# Editing a nanobody against a DUF6876 domain-containing protein

Target, a DUF6876 domain-containing protein: MEEFRLNSTYEFNQFAGGSESVYKYTFGIRITEGIKYLADTYECYWLLDLICIHSREIKYTQEFQVWILKRVKGNHFKLSVEDGNKNVIKEIDIRFSDFKADLVHVWLENEVIHLPNEH

Starting nanobody: EVQLVESGGGLVQAGGSLRLFCAASGFTFDEYNMAWLRQAPGKRREWVAYILLGGRKHYADSVRDRFTISRDNAKNTVSLQMNSLKPEDTAIYFCAAFSAVDPPRNLREEDFDHWGQGTQVTVSS

Predicted starting complex, target first:
Amino acid sequence: MEEFRLNSTYEFNQFAGGSESVYKYTFGIRITEGIKYLADTYECYWLLDLICIHSREIKYTQEFQVWILKRVKGNHFKLSVEDGNKNVIKEIDIRFSDFKADLVHVWLENEVIHLPNEH
Amino acid sequence: EVQLVESGGGLVQAGGSLRLFCAASGFTFDEYNMAWLRQAPGKRREWVAYILLGGRKHYADSVRDRFTISRDNAKNTVSLQMNSLKPEDTAIYFCAAFSAVDPPRNLREEDFDHWGQGTQVTVSS
Repeated sequence: MEEFRLNSTYEFNQFAGGSESVYKYTFGIRITEGIKYLADTYECYWLLDLICIHSREIKYTQEFQVWILKRVKGNHFKLSVEDGNKNVIKEIDIRFSDFKADLVHVWLENEVIHLPNEH
Repeated sequence: EVQLVESGGGLVQAGGSLRLFCAASGFTFDEYNMAWLRQAPGKRREWVAYILLGGRKHYADSVRDRFTISRDNAKNTVSLQMNSLKPEDTAIYFCAAFSAVDPPRNLREEDFDHWGQGTQVTVSS
């Protein structure tokens, strides 16, 4: 059984090479075209909200953040943040989500949330 | 101690307006999504409007374009402006909070973490 890894699908390859526009979001954070597409298509603005809220505490010591949403079992997910060296900084239990994929990575740097392939 | 305290309810004639307020304390307000629900006599409690952390607003079809939900994170308040009130809007209105989960399109009572005691709105014909 192959895990549904959202970042490597064809539909997200279109954002490779960066974003031409950034959109104002909330909490002083902006999002790229790829992130807007992700949130609109997969109905996951709740994920962006969680990232914005919880990044505030670690932003002081961690300017580059790798946010990972991973299915644990059924509708239960874990949202974690790592530094650029795969060290886990924080984990948040997501009690329930209908998110379709098993795994997605987004990055937060310079107060912008973007896809890994948009860097 | 977590508290949600509603105010602004009362008696109003059909076509009139009311503004409800909810004051929150005892939790980190800006980490919660906020909602208004109502319970009409003999009916199940149902959500009316909710406002997410990022400010996105959602309304039940029965109140769309008549009600406006707002939040003020600096004051720890949420409000519901109710215009063009109808007798069927008569209910006890509750303020509620739900934590950062993927909100289902049809929120259920078990999805809410904190509840107010409610304020009565009565719309006379």

The target site centres on a helical stretch bearing Tyr45, Trp46, Asp49, Leu50, Ile53, His54 and Arg56, bordered by loop residues including Phe27 and Phe96. The starting binder meets it with all three binding loops, CDR1 to CDR3. Numbering is sequential along each chain and follows no antibody scheme. Residues are the binder's unless marked as the target's.

All structures and outcomes here are computed, not measured.

## 1. Arg56→Tyr, Val101→Tyr, Pro103→Thr

Arg56 in CDR2 rests on target Tyr45. In CDR3, Val101 grazes target Trp46, Arg95 and Phe96, while Pro103 makes no lasting contact. These edits would impair recognition. True?

Result: Not true; predicted recognition improves, and this variant becomes the running best. The pose changes, though Tyr56 still meets target Tyr45. Tyr101 lies against target Ile53 and His54 and hydrogen-bonds to target Arg56. Thr103 contacts target Trp46 and hydrogen-bonds to the backbone of target Phe96. The added reach and hydroxyl groups may help, but no single edit can be credited.

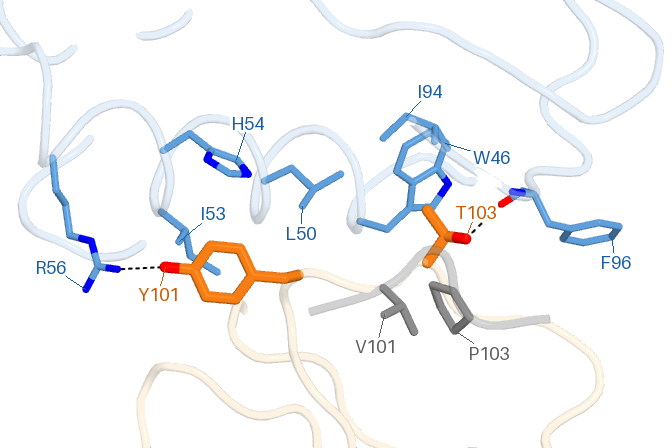
Val101→Tyr and Pro103→Thr near target Trp46, His54 and Phe96, with the old binder laid onto the new pose (old side chains gray, new orange, target blue). In every panel, a dashed line is a polar contact in that particular model; the discussion ignores those that don't recur across predictions.

## 2. Tyr101→Trp, Thr103→Met

Tyr101 and Thr103 make the hydrogen bonds just described. With these replacements, would the complex be more or less stable?

Result: Far less stable, by prediction. No reliable pose emerges. Both edits remove a hydroxyl and add bulk, which may spoil bonding and fit together.

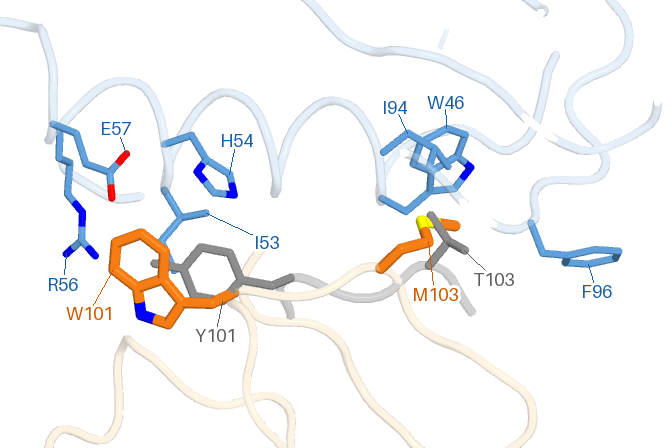
Tyr101→Trp and Thr103→Met near target Trp46, His54, Arg56 and Phe96.

## 3. Gly54→Lys, Tyr56→Trp

In CDR2, the Gly54 backbone hydrogen-bonds to target Asp49, and Tyr56 leans on target Tyr45. Is this variant worth synthesizing for tighter binding?

Result: No, it is predicted to bind far worse, and its placement is uncertain. The loop may need glycine's backbone freedom, or tryptophan may be too large here.

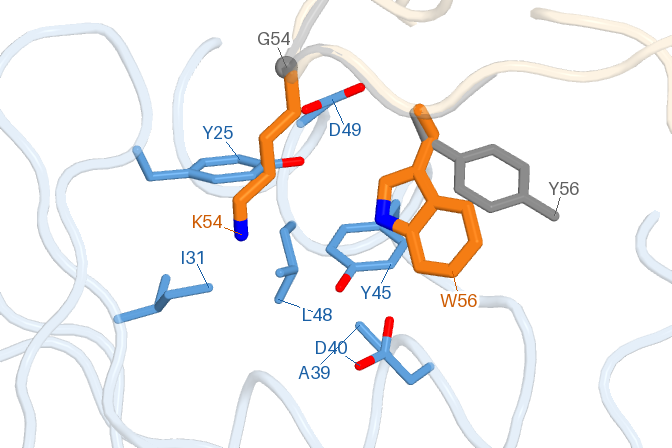
Gly54→Lys and Tyr56→Trp laid onto the earlier pose, near target Tyr45 and Asp49.

## 4. Leu53→Val, Ala100→Pro

Leu53 in CDR2 sits against target Phe27 and Ile53. Ala100 in CDR3 only brushes target Leu50 and Ile53. Are these edits likely to harm binding?

Result: No, a large benefit is predicted, and both join the running best. Val53 keeps leucine's partners and adds target Asp49, while Pro100 settles against target Leu50 and Ile53. Tyr101 trades target Ile53 for target Leu50 and Ile92 and gains a hydrogen bond to target His54. Compact, rigid side chains plausibly seat both loops better on this hydrophobic patch.

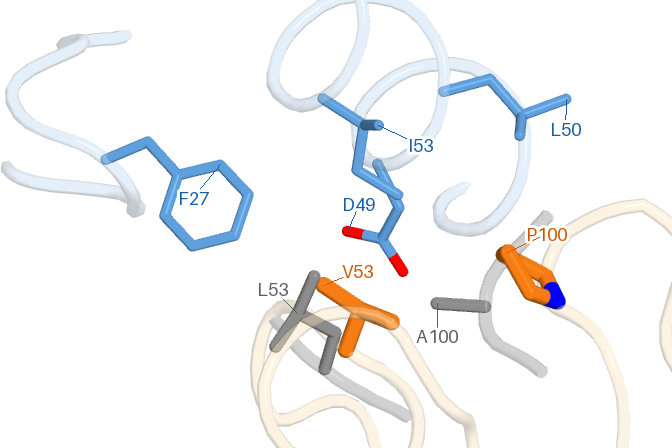
Leu53→Val and Ala100→Pro with target Phe27, Asp49, Leu50 and Ile53.

## 5. Leu52→Val, Asp102→Tyr

Leu52 in CDR2 contacts target Tyr45 and Trp46. Asp102 in CDR3 forms a salt bridge with target Arg95. After these edits, does the nanobody bind more or less avidly?

Result: Apparently neither; predicted binding is about unchanged, so the running best stands. Val52 only skims the target, while Tyr102 lies against target Arg95 and Phe96. Elsewhere, CDR3 gains hydrogen bonds but loses packing, and these changes may cancel.

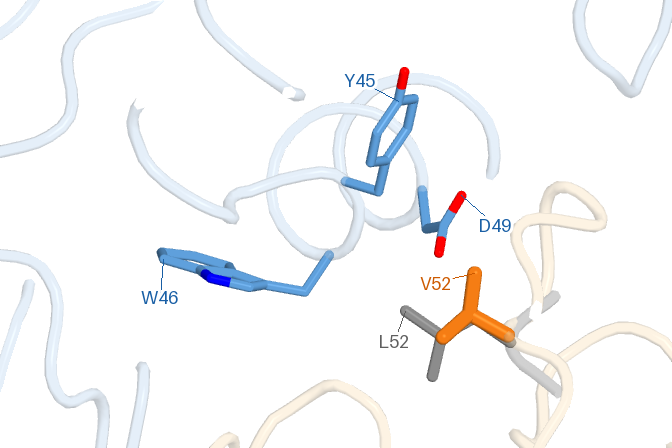
Leu52→Val beside target Tyr45, Trp46 and Asp49.

## 6. Val53→Lys

Val53 nestles among target Phe27, Asp49 and Ile53. Does lysine raise binding?

Result: It doesn't; predicted binding falls sharply, with no dependable pose. Despite the nearby acid, a long, charged side chain probably fits poorly between the target's hydrophobic groups.

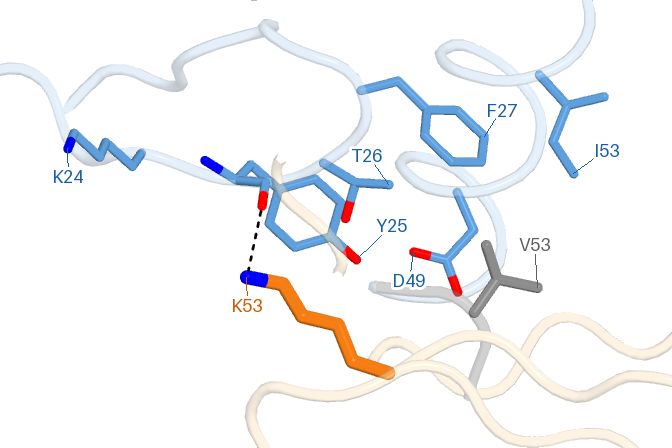
Val53→Lys near target Phe27, Asp49 and Ile53.

## 7. Leu52→Tyr, Lys57→Thr, Leu107→Ile

Leu52 touches target Tyr45 and Trp46, whereas Lys57 in CDR2 and Leu107 in CDR3 have no regular partner. These edits would impair recognition. True?

Result: True, modelled recognition is impaired. Tyr52 merely grazes target Asp49, Pro104 loses target Trp46, and Thr57 and Ile107 stay out of contact. Lost packing may be responsible, though indirect effects of the other two edits remain possible.

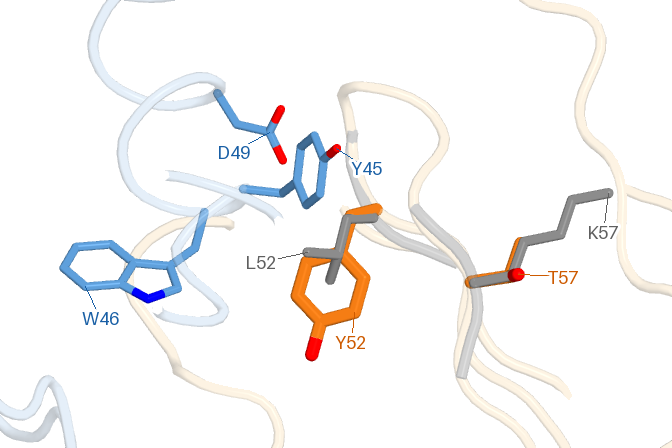
Leu52→Tyr and Lys57→Thr with target Tyr45, Trp46 and Asp49.

## 8. Asp30→Tyr, Leu52→Lys, Val53→His

Asp30 in CDR1 touches target Phe27. Leu52 meets target Tyr45 and Trp46, and Val53 meets target Phe27, Asp49 and Ile53. Would the edited complex be more or less stable?

Result: Much less stable in the prediction, which finds no convincing arrangement. Putting polar residues in place of two hydrophobic ones is a plausible cause, although Tyr30 could contribute.

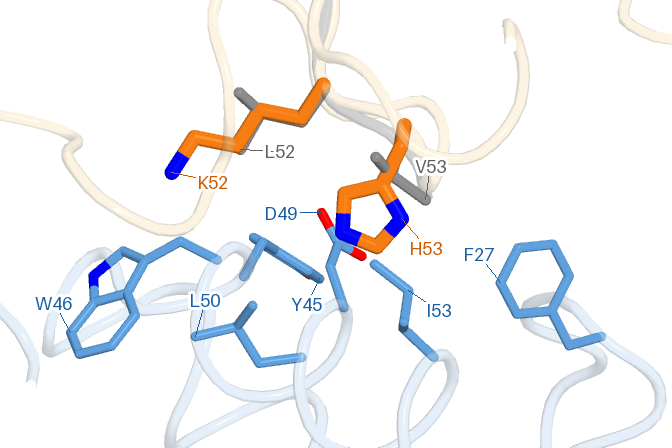
Val53→His and Leu52→Lys laid onto the earlier pose, near target Phe27, Trp46 and Ile53.

## 9. Glu31→Met, Val53→Ala, Tyr101→Met

Glu31 in CDR1 forms a salt bridge with target Arg56 and, like Val53, touches target Ile53. Tyr101 contacts target Leu50, His54 and Ile92. Is this variant worth making for tighter binding?

Result: No, it is expected to bind far worse. Its pose is unresolved, but chemistry suggests several costs: a lost charge pair, less hydrophobic surface at position 53, and loss of tyrosine's hydrogen bond to target His54.

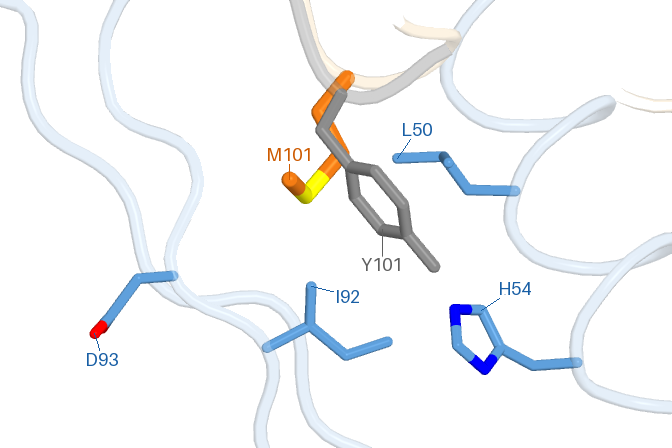
Tyr101→Met laid onto the earlier pose, near target Leu50, His54 and Ile92.

## 10. Asp30→Glu, Gly54→Ser

Asp30 rests against target Phe27, and the Gly54 backbone bonds to target Asp49. Are these edits likely to be harmful?

Result: Yes, severe harm to binding is predicted, and no trustworthy pose remains. Both variants that replace Gly54 fare badly, suggesting little tolerance for a side chain there, though neither changes it alone.

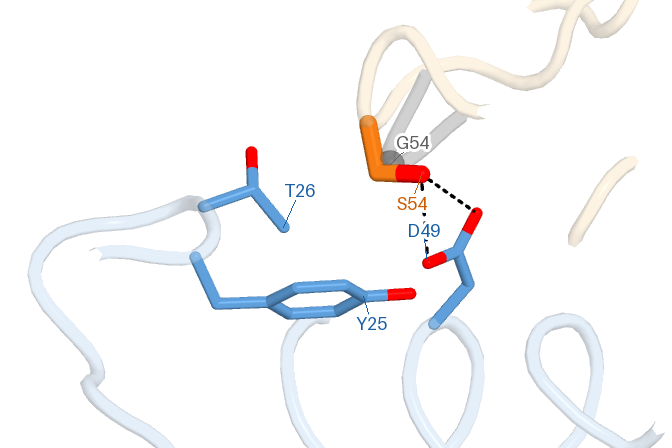
Gly54→Ser near target Tyr25, Thr26 and Asp49.

## 11. Glu31→Ile, Val53→Lys

Glu31 pairs with target Arg56, while Val53 sits against target Phe27, Asp49 and Ile53. Does the edited nanobody bind more or less avidly?

Result: Much less avidly, the prediction suggests, with no clear placement. Lys53 alone causes a large drop in variant 6, so the effect of Ile31 is unknown.

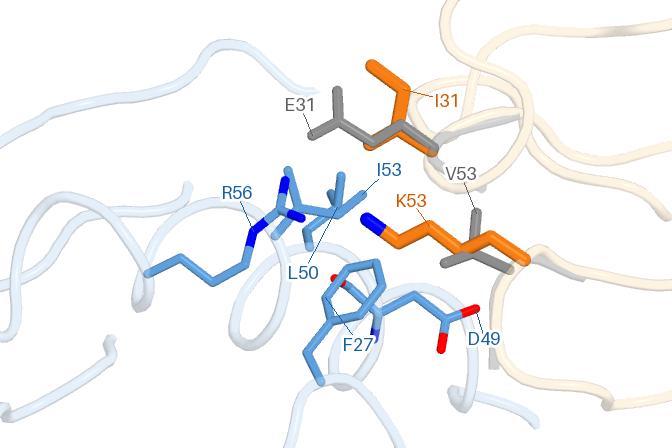
Val53→Lys and Glu31→Ile laid onto the earlier pose, near target Phe27, Ile53 and Arg56.

## 12. Pro104→Arg

Pro104 in CDR3 lies against target Trp46. Does arginine raise binding?

Result: It does in the prediction, and the edit joins the running best. Arg104 rests on target Phe96, and neighbouring Arg105 gains packing and a salt bridge with target Glu43. Asp102 loses its bridge to target Arg95, and Tyr101 loses packing against target His54 but keeps the hydrogen bond. Removing proline may free the loop to reach its new partners.

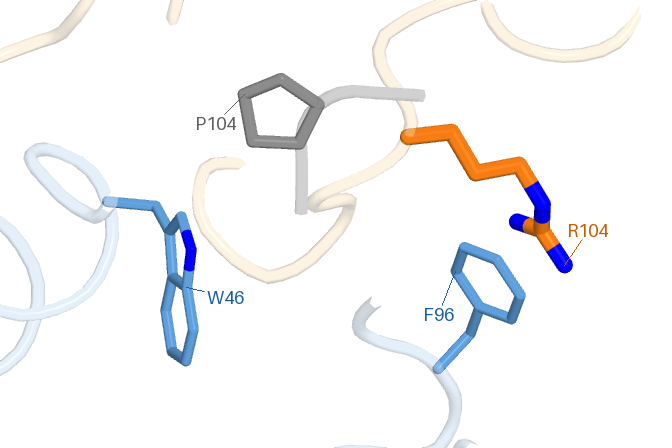
Pro104→Arg with target Trp46 and Phe96.

## 13. Asp30→Arg

Asp30 touches target Phe27 and now also forms a salt bridge with target Arg56. Reversing its charge would impair recognition. True?

Result: Not true; computed recognition stays about steady, and the running best is retained. Arg30 keeps the contact with target Phe27 but brings a like charge near target Arg56. The contacts do not explain why this is tolerated.

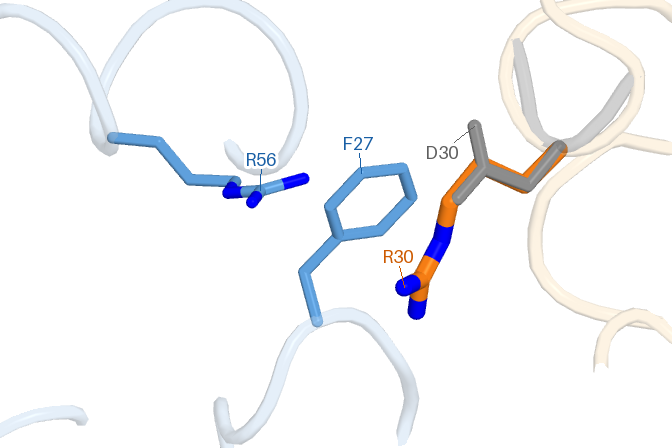
Asp30→Arg beside target Phe27 and Arg56.

## 14. Pro100→Ala, Tyr101→Glu

Pro100 covers target Leu50 and Ile53. Tyr101 contacts target Leu50 and Ile92 and hydrogen-bonds to target His54. Would these edits make the complex more or less stable?

Result: Less stable, as modelled. Ala100 scarcely reaches proline's partners. Glu101 retains target Leu50 and the hydrogen bond but loses target Ile92. Thinner hydrophobic packing is the likely cost.

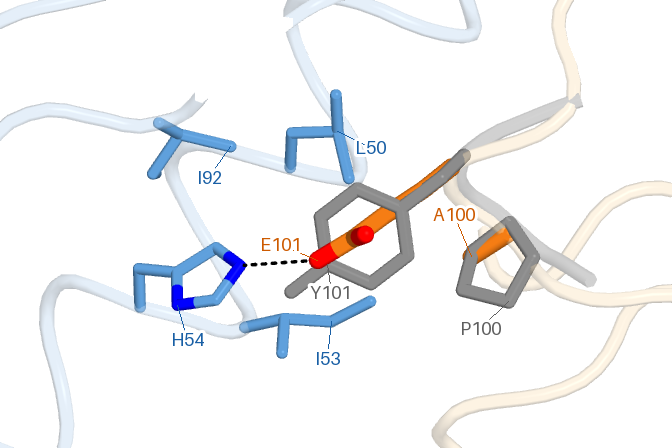
Tyr101→Glu and Pro100→Ala with target Leu50, Ile53, His54 and Ile92.

## 15. Leu52→Trp

In the running best, Leu52 only brushes target Tyr45, Trp46 and Asp49. Is the tryptophan variant worth synthesizing for tighter binding?

Result: Probably not; predicted binding looks unchanged, and leucine stays. Trp52 presses against target Tyr45 and Trp46, but Thr103 loses its packing with target Ser97, perhaps offsetting the gain.

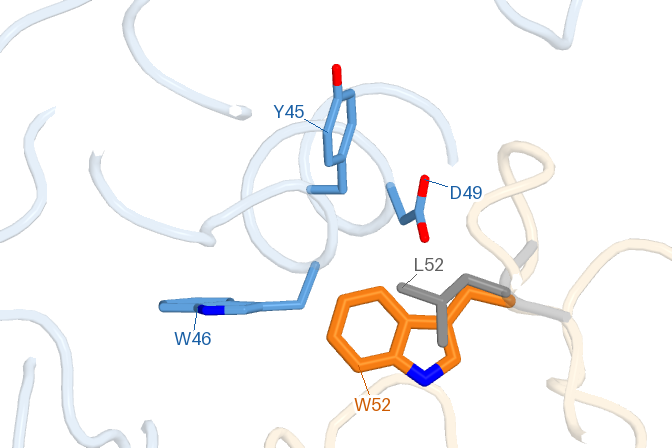
Leu52→Trp beside target Tyr45, Trp46 and Asp49.

## What this target wants

The best design overall is variant 12, with a confidently modelled interface and far better predicted binding than the start. It carries Leu53→Val, Arg56→Tyr, Ala100→Pro, Val101→Tyr, Pro103→Thr and Pro104→Arg.

Final sequence: EVQLVESGGGLVQAGGSLRLFCAASGFTFDEYNMAWLRQAPGKRREWVAYILVGGYKHYADSVRDRFTISRDNAKNTVSLQMNSLKPEDTAIYFCAAFSPYDTRRNLREEDFDHWGQGTQVTVSS

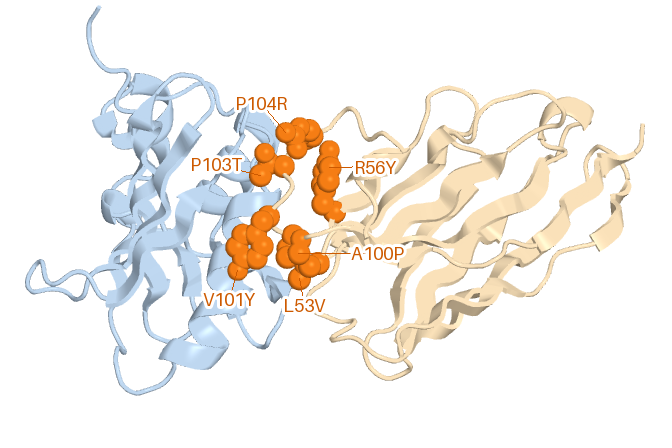
The final complex, with the target pale blue, the binder pale orange and side chains that differ from the start as orange spheres.

The predictions favor compact hydrophobic residues, Val53 and Pro100, over the patch formed by target Phe27, Leu50 and Ile53. They favor side chains that both pack and hydrogen-bond in CDR3: Tyr101 by target Leu50, His54 and Ile92, and Thr103 by target Trp46 and Phe96. In CDR2, Gly54 offers its backbone to target Asp49, and Tyr56 sets an aromatic ring against target Tyr45. Most of these preferences are inferred from combined edits.

Around that core, Arg104, the only gain from a single edit, lies on target Phe96. Arg105 pairs with target Glu43 and Asp98, while Asp30 and Glu31 pair with target Arg56, although the negative charge at position 30 appears dispensable.

The predictions argue most directly against lysine at position 53. Variants that replace Gly54 or Tyr101 also all fare worse, always alongside other edits, and none that replaces Leu52 brings a gain.